# Substitutions in a minibinder against a YCII-related protein

The target was the YCII-related domain-containing protein from a Chloroflexota bacterium.

Target sequence: MQKYLVLYYATESTMQAMMNSTPEDMQAVMGAWKAWADRCGDALVEMSPLSPGGRMTASGSSMNEMGVVTYSVLQAEDLESAQALLADHPHLGSAGCGIEVYGTMSLPWQ

Starting binder sequence: RRRRRKMTRYDFWYAMFEAGEVVDEILEEDPNATFRVKFEDDILYLYVKSEDGDEEELVYKYDPEEQ

Backbone model:
């Protein structure tokens, strides 16, 4: 078992389209995320929406423009298994949205 | 000239999760309740109307400036 960092991104145009959709469509999206989390059970270690982020470089700080709106941590045997948990995720059904998945590795001093 | 803080993608996703929980809690007590979402001045409003009621009630509000 290994932890997988899952990042959920959305574009500004996707958000604007959703803000102009029906209340019923918006309710369906909200419920689908909760239903997905319930189906994962203990494989879902944590999940939270994210506040606006920053970006730090040698030249200074600015707003983060990556558009990562939520993260989760999954427990899985390998990348293929982690992606299988995500296969029915509601975020994949939205145009302009996407998911990135990364396995975690141990640091040598931990 | 001042502008209100805009609703970002981050505000929106967070507000969606909170509003969804409010909807679920209300549906446990009134399964036939209906809902309306309104976006105005970058604020999200969630209203409910009971099956037997004629008037909407505000049950959730997300204002980016209050965060």
């Amino acid at each position: 078992m290994q932890k997988y960092l899952v990042l959920y991104y959305a574009t500004e145009s996707t958000m604007q389209a959703m803000m102009n959709s029906t209340p019923e469509d918006m309710q369906a999206v909200m419920g689908a995320w909760k239903a997905w989390a319930d189906r994962c059970g203990d494989a879902l270690v944590e999940m939270s929406p994210l506040s606006p982020g920053g970006r730090m470089t040698a030249s200074g700080s600015s707003m983060n423009e990556m558009g990562v709106v939520t993260y989760s941590v999954l427990q899985a045997e390998d990348l293929e298994s982690a992606q299988a948990l995500l296969a029915d995720h509601p975020h994949l059904g939205s145009a302009g949205c996407g998911i990135e998945v990364y396995g975690t590795m141990s640091l040598p001093w931990q | 000239r001042r502008r209100r803080r805009k609703m970002t993608r981050y505000d929106f996703w967070y507000a969606m999760f909170e509003a969804g929980e409010v909807v679920d809690e209300i549906l446990e007590e009134d399964p036939n309740a209906t809902f309306r979402v309104k976006f105005e001045d970058d604020i999200l409003y969630l209203y409910v109307k009971s099956e037997d009621g004629d008037e909407e009630e505000l049950v959730y509000k997300y204002d980016p400036e209050e965060q």

All structures and binding effects were computed rather than measured, and they may be mistaken.

## 1. K61E

K61E was predicted to be binding-neutral. Binder position 61, on the third strand, made no lasting contact with the target as either lysine or glutamate, which probably explained why reversing its charge mattered so little. The starting design remained the parent.

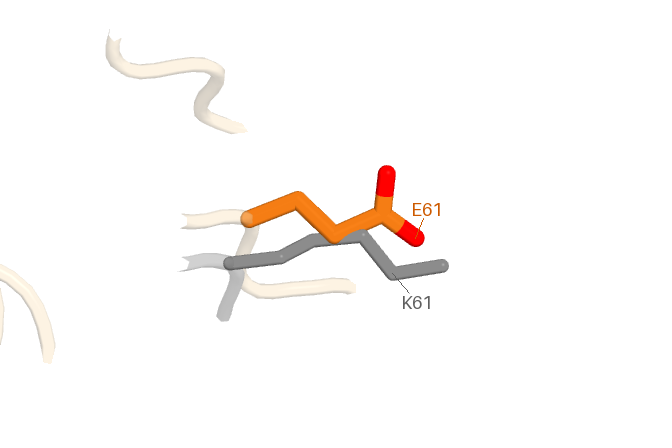
K61E, with the old side chain gray and the new one orange; target residues, blue in close-ups, are too distant to appear here. In every panel, a dashed line is a polar contact in that particular model; the discussion ignores those that don't recur across predictions.

## 2. R5K

The R5K change was modelled as neutral for binding. Arg5, in a binder loop, only grazed target Pro52, and lysine kept the positive charge without finding a steady partner. The substitution was not carried forward.

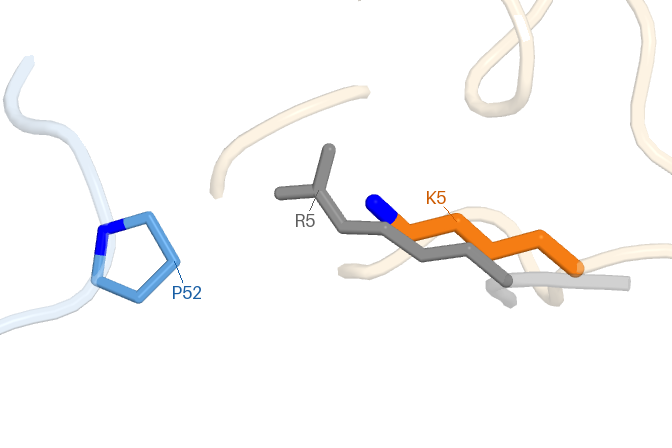
R5K beside target Pro52.

## 3. M16W

M16W left predicted affinity about as it was. On the binder's first helix, Met16 lay against target Met18, Val29 and Met30. Tryptophan exchanged Met30 for target Asp25 and Met26 and hydrogen-bonded to the Met18 backbone. Among other shifts, binder Phe17 lost target Pro49, so gains and losses may have cancelled. The parent stayed.

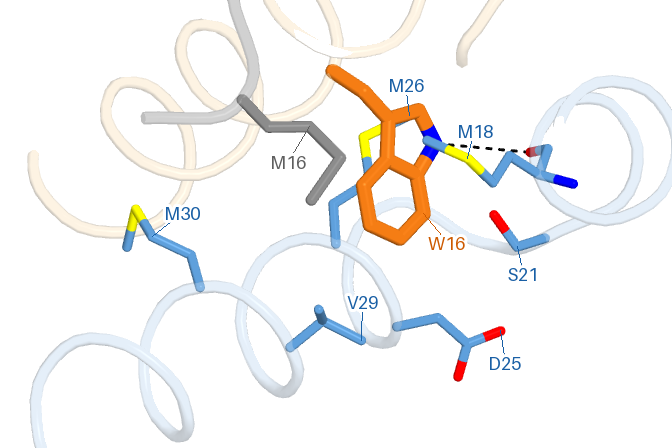
M16W among target Met18, Asp25, Met26, Val29 and Met30.

## 4. F35M

In the F35M mutant, interaction with the target was predicted to be favoured. Phe35, on the binder's first strand, had rested against target Gln27, whereas the more flexible methionine only brushed Pro23 and Gln27. Binder Met7 gained target Met19, but binder Glu21 lost its salt bridge to target Lys34. The contacts did not readily explain the improvement. This mutant became the parent.

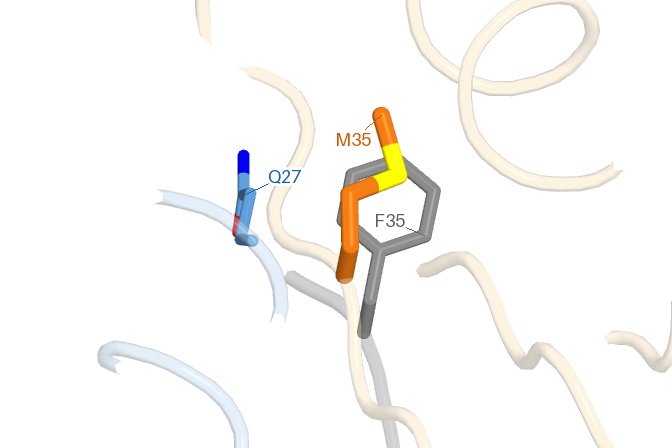
F35M beside target Gln27.

## 5. V37K

V37K was a predicted gain for binding. On the binder's first strand, Val37 had touched only target Met26. Lysine kept that contact, added target Pro23, and hydrogen-bonded to the backbones of Met18, Met19 and Ser21 and to the Ser21 side chain. Its length probably let the amino group reach carbonyls exposed at the end of a target helix. V37K was carried forward.

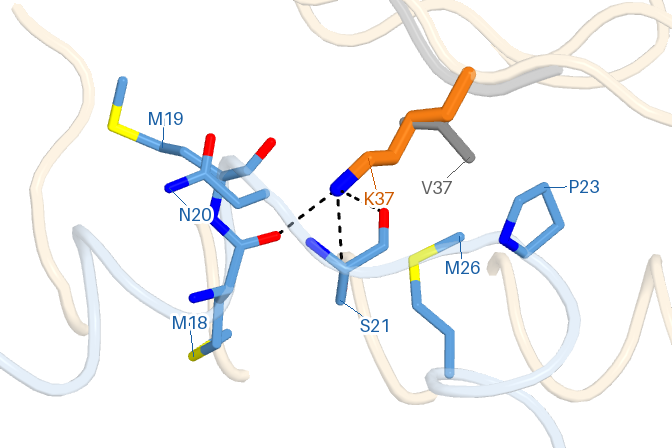
V37K, with the old binder laid onto the new pose, near target Met18, Met19, Ser21, Pro23 and Met26.

## 6. L27K

The L27K change was computed to be neutral for binding. Leu27, on the binder's first helix, had skimmed target Gln27, while lysine formed a salt bridge with target Glu24. Surface charge pairs compete with water, which may explain the lack of benefit. The parent was retained.

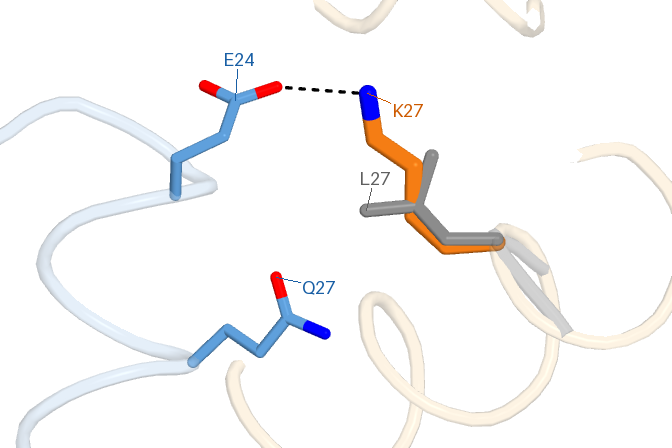
L27K with target Glu24 and Gln27.

## 7. M7P

M7P left expected affinity essentially unchanged. Both methionine and proline made only glancing contact with target Met15 from this binder loop. Proline restricts the backbone, and binder Tyr10 gained a hydrogen bond to the backbone of target Val68, but no net advantage emerged. M7P was set aside.

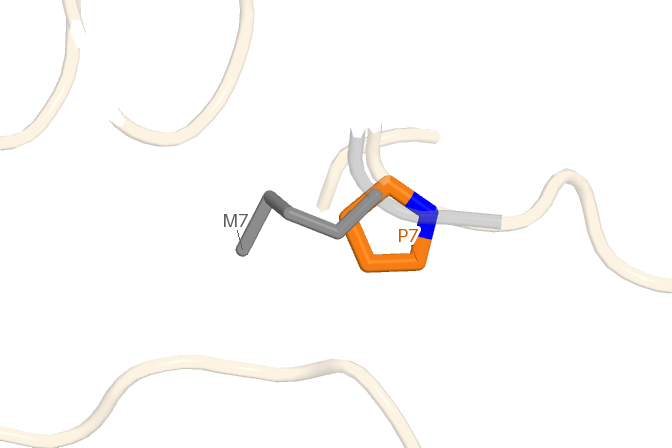
M7P, with no target residue near enough to be drawn.

## 8. F12M, M16V and L27K

With F12M, M16V and L27K together, interaction with the target was predicted to be favoured. All three lay on the binder's first helix. Binder Met12 kept target Met15 and Met19 while trading Met18 for Gln16. Binder Val16 added target Met18 to Met26 and Val29, and binder Lys27 paired with target Glu24.

Nearby, binder Trp13 gained target Met15 and Val29, suggesting that slimmer neighbours let it settle in. This mutant alone could not apportion the credit, and all three substitutions passed into the new parent.

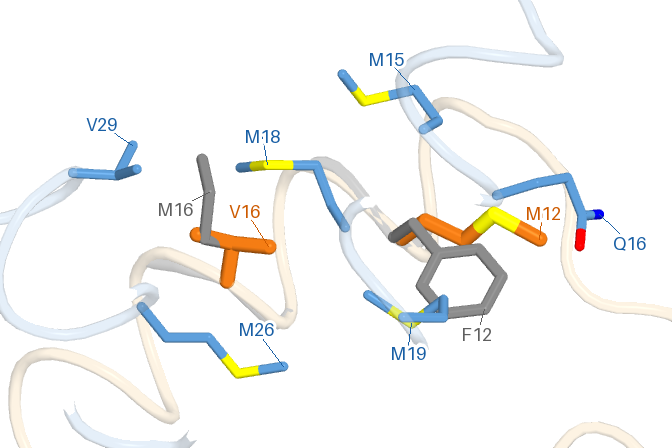
M16V and F12M among target Met15, Gln16, Met18, Met19, Met26 and Val29.

## 9. R9E

R9E was a large predicted loss for binding. Arg9, on the binder's first helix, hydrogen-bonded to the backbone of target Ala10 and lay along Glu12, Met15, Gly67 and Val69. Glutamate retained only Met15. It could not donate that hydrogen bond, and target Glu12 may have repelled it. The parent kept Arg9.

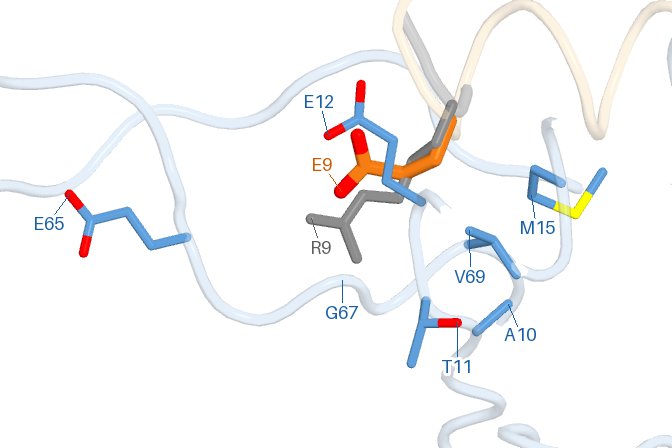
R9E near target Ala10, Glu12, Met15, Gly67 and Val69.

## 10. M12F

The M12F change hurt predicted binding. Restoring phenylalanine recovered target Met18 in place of Gln16, but binder Trp13 lost target Met15 and binder Lys37 lost target Ser21. This reversal isolated methionine's advantage in the parent, perhaps a flexibility that accommodated its neighbours better than a rigid ring. Binder Met12 stayed.

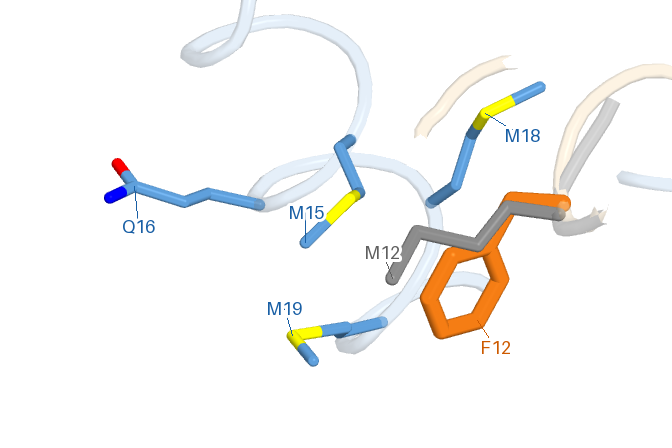
M12F with target Met15, Gln16, Met18 and Met19.

## 11. G20L

G20L greatly weakened modelled affinity. Gly20, on the binder's first helix, lightly touched target Met26, Gln27 and Met30, and leucine pressed against them all. Despite some gains elsewhere, binder Tyr14, Val16 and Phe17 lost target Pro49, Val29 and Trp33, respectively. The added bulk probably propped the helix out of its seat. G20L was discarded.

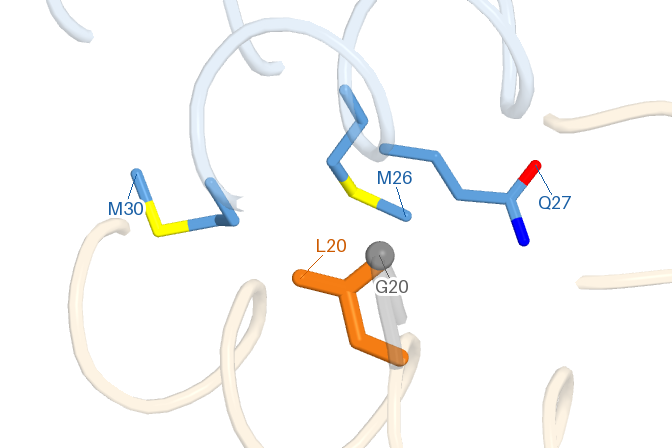
G20L facing target Met26, Gln27 and Met30.

## 12. W13F, Y14H and M35F

With W13F, Y14H and M35F combined, interaction was expected to be disfavoured. On the binder's first helix, Trp13 had contacted target Met15, Val29, Trp33 and Val69 and hydrogen-bonded to Thr70. Phenylalanine still touched Thr70 but lost that bond and Val29. Binder His14 kept target Pro49, and binder Phe35 kept target Pro23, while the salt bridge from binder Lys27 disappeared. No single substitution could be blamed, and none was kept.

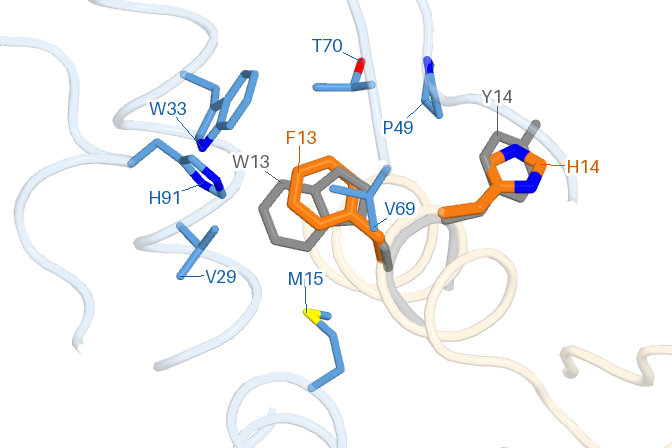
W13F and Y14H near target Met15, Val29, Trp33, Pro49, Val69 and Thr70.

## 13. W13K

W13K was a computed loss for binding. Lysine still reached target Met15, Trp33 and Val69, but gave up Val29 and the hydrogen bond to Thr70. A narrow, charged side chain probably suited this largely nonpolar pocket less well than a broad ring. The parent was unchanged.

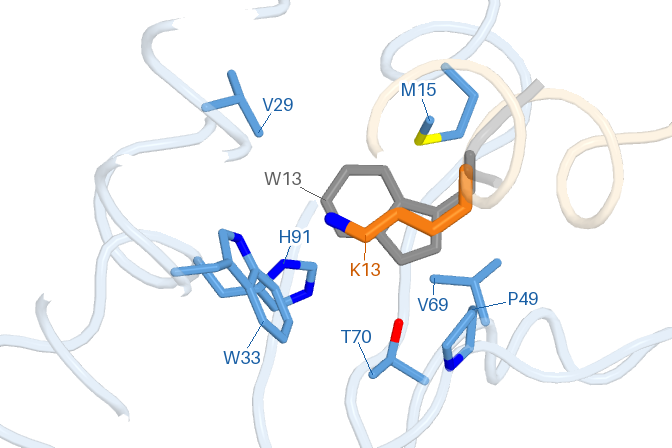
W13K among target Met15, Val29, Trp33, Val69 and Thr70.

## 14. F17M, M35F and F39L

The combined F17M, M35F and F39L change was predicted to be neutral for binding. Phe17, on the binder's first helix, had contacted target Met30, Trp33 and Pro49, and methionine held only Pro49. On the binder's first strand, Phe35 and Leu39 preserved contacts with target Pro23 and Met19, respectively. New contacts from binder Val16 and Leu44 to target Met19 may have helped offset the losses. The parent stayed.

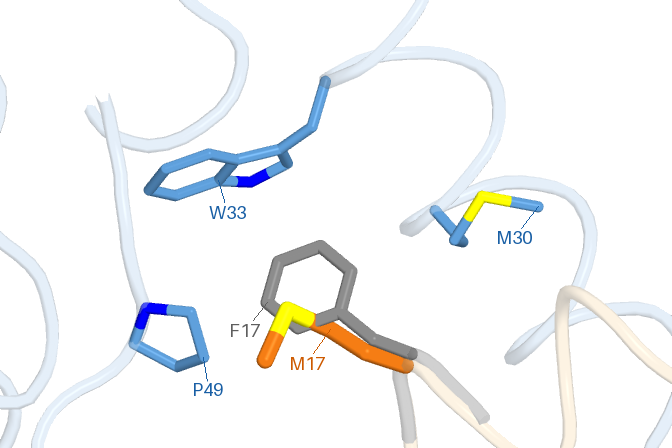
F17M with target Met30, Trp33 and Pro49.

## 15. F17Y

F17Y sharply weakened predicted affinity. Tyrosine kept target Met30 and Trp33 but lost Pro49, which both phenylalanine and methionine had reached. Its added hydroxyl may have been costly to bury or may have displaced the ring. The parent retained Phe17.

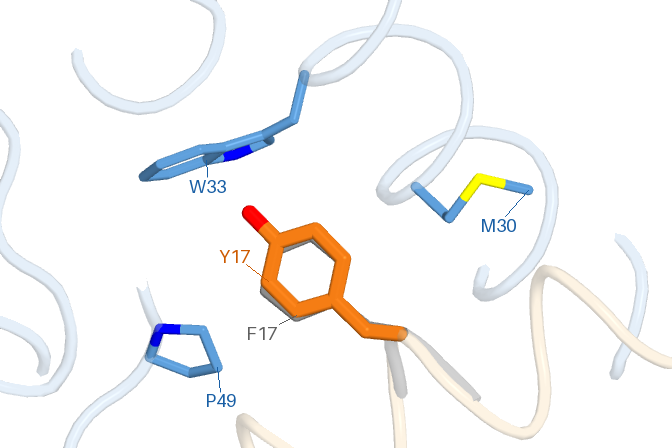
F17Y with target Met30, Trp33 and Pro49.

## 16. M35Y

In the M35Y mutant, interaction was modelled as disfavoured. Tyrosine touched target Pro23 as methionine had. However, binder Lys27 swapped its salt bridge with target Glu24 for a hydrogen bond to Gln27, and binder Lys37 lost target Ser21. The same losses had appeared in both mutants containing M35F, suggesting that a ring here disturbed its neighbours. Binder Met35 was kept.

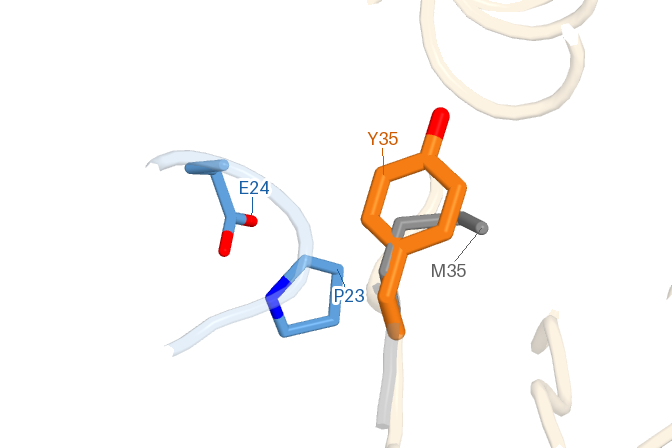
M35Y beside target Pro23 and Glu24.

## 17. W13F

W13F alone was binding-neutral in the prediction. Phenylalanine contacted target Met15, Trp33, Val69 and Thr70, so tryptophan's hydrogen bond and Val29 contact seemed dispensable while an aromatic ring remained. The loss in mutant 12 therefore probably involved Y14H, M35F or the combination. The parent kept Trp13.

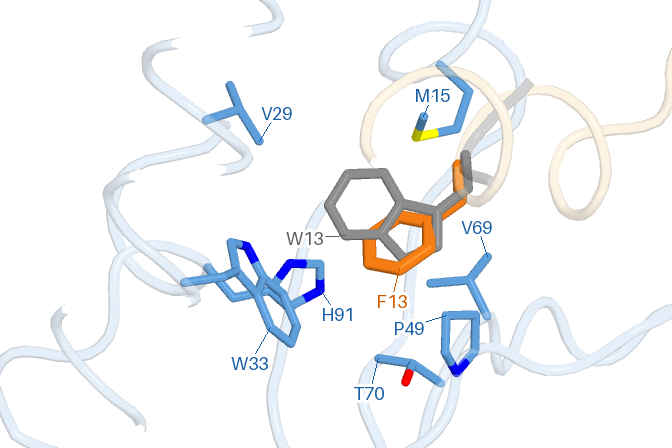
W13F among target Met15, Val29, Trp33, Val69 and Thr70.

## 18. F17L

The F17L change severely hurt predicted binding. The mutant could not be placed reliably on the target, so the fate of its contacts with target Met30, Trp33 and Pro49 was unknown. Branched leucine may have lacked the reach of phenylalanine or methionine, though this was conjecture. F17L was dropped.

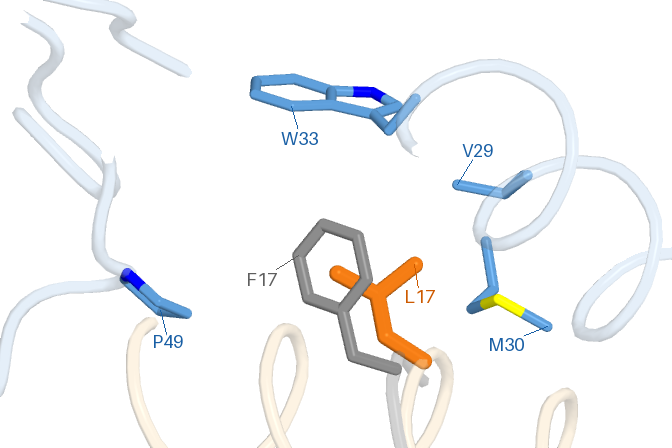
F17L, with the mutant laid onto the parent's pose, near target Val29, Met30, Trp33 and Pro49.

## 19. R9N

R9N weakened computed affinity. Asparagine still touched target Glu12 and Met15 but lost Gly67, Val69 and the hydrogen bond to the Ala10 backbone. The penalty was milder than with glutamate, consistent with both length and charge mattering here. The parent was retained.

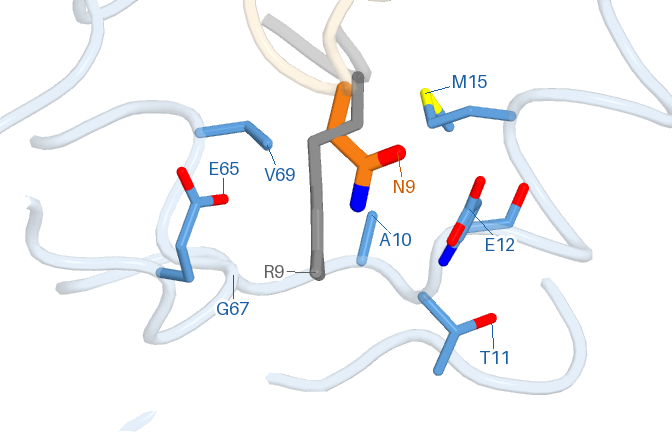
R9N near target Ala10, Glu12, Met15, Gly67 and Val69.

## The final design

Mutant 8 was the best overall, carrying F12M, M16V, L27K, F35M and V37K. It was predicted to bind far better than the starting design, and its interface was modelled with confidence.

Final binder sequence: RRRRRKMTRYDMWYAVFEAGEVVDEIKEEDPNATMRKKFEDDILYLYVKSEDGDEEELVYKYDPEEQ

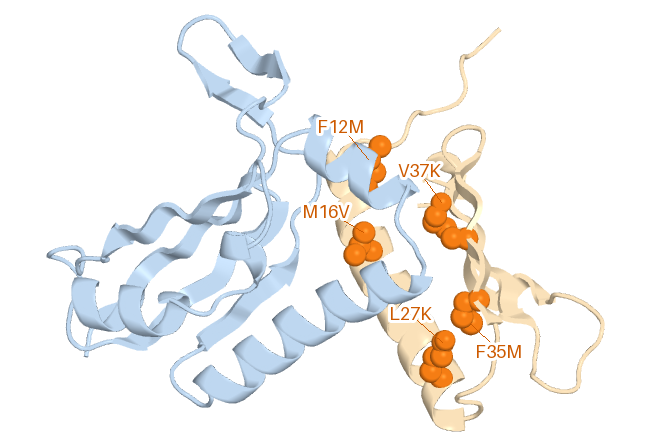
The final complex, with the target pale blue, the binder pale orange and the side chains that differ from the start as orange spheres.

## What this target wants from a binder

The predictions favoured a binder helix presenting a largely nonpolar face to the target's methionine-rich surface. On that helix, position 9 did best with arginine, which reached the backbone of target Ala10, and position 13 with an aromatic ring, either tryptophan or phenylalanine. Position 17 suited phenylalanine, with methionine tolerated in the one combination tried. Binder Tyr10 and Tyr14 added contacts around target Pro52 and Pro49, though neither was tested alone.

Around these anchors, the predictions preferred slim or flexible binder residues: methionine at 12 and 35, glycine at 20, and lysine at 37 to reach the target backbone near Met19. Binder Val16 and Lys27 arrived as part of a group, and Lys27 alone was neutral.

The changes to avoid were glutamate or asparagine at 9, lysine at 13, tyrosine or leucine at 17, leucine's bulk at 20, and rings at 12 or 35. Extra contacts at one position did not reliably improve predicted binding, particularly when neighbouring residues lost theirs.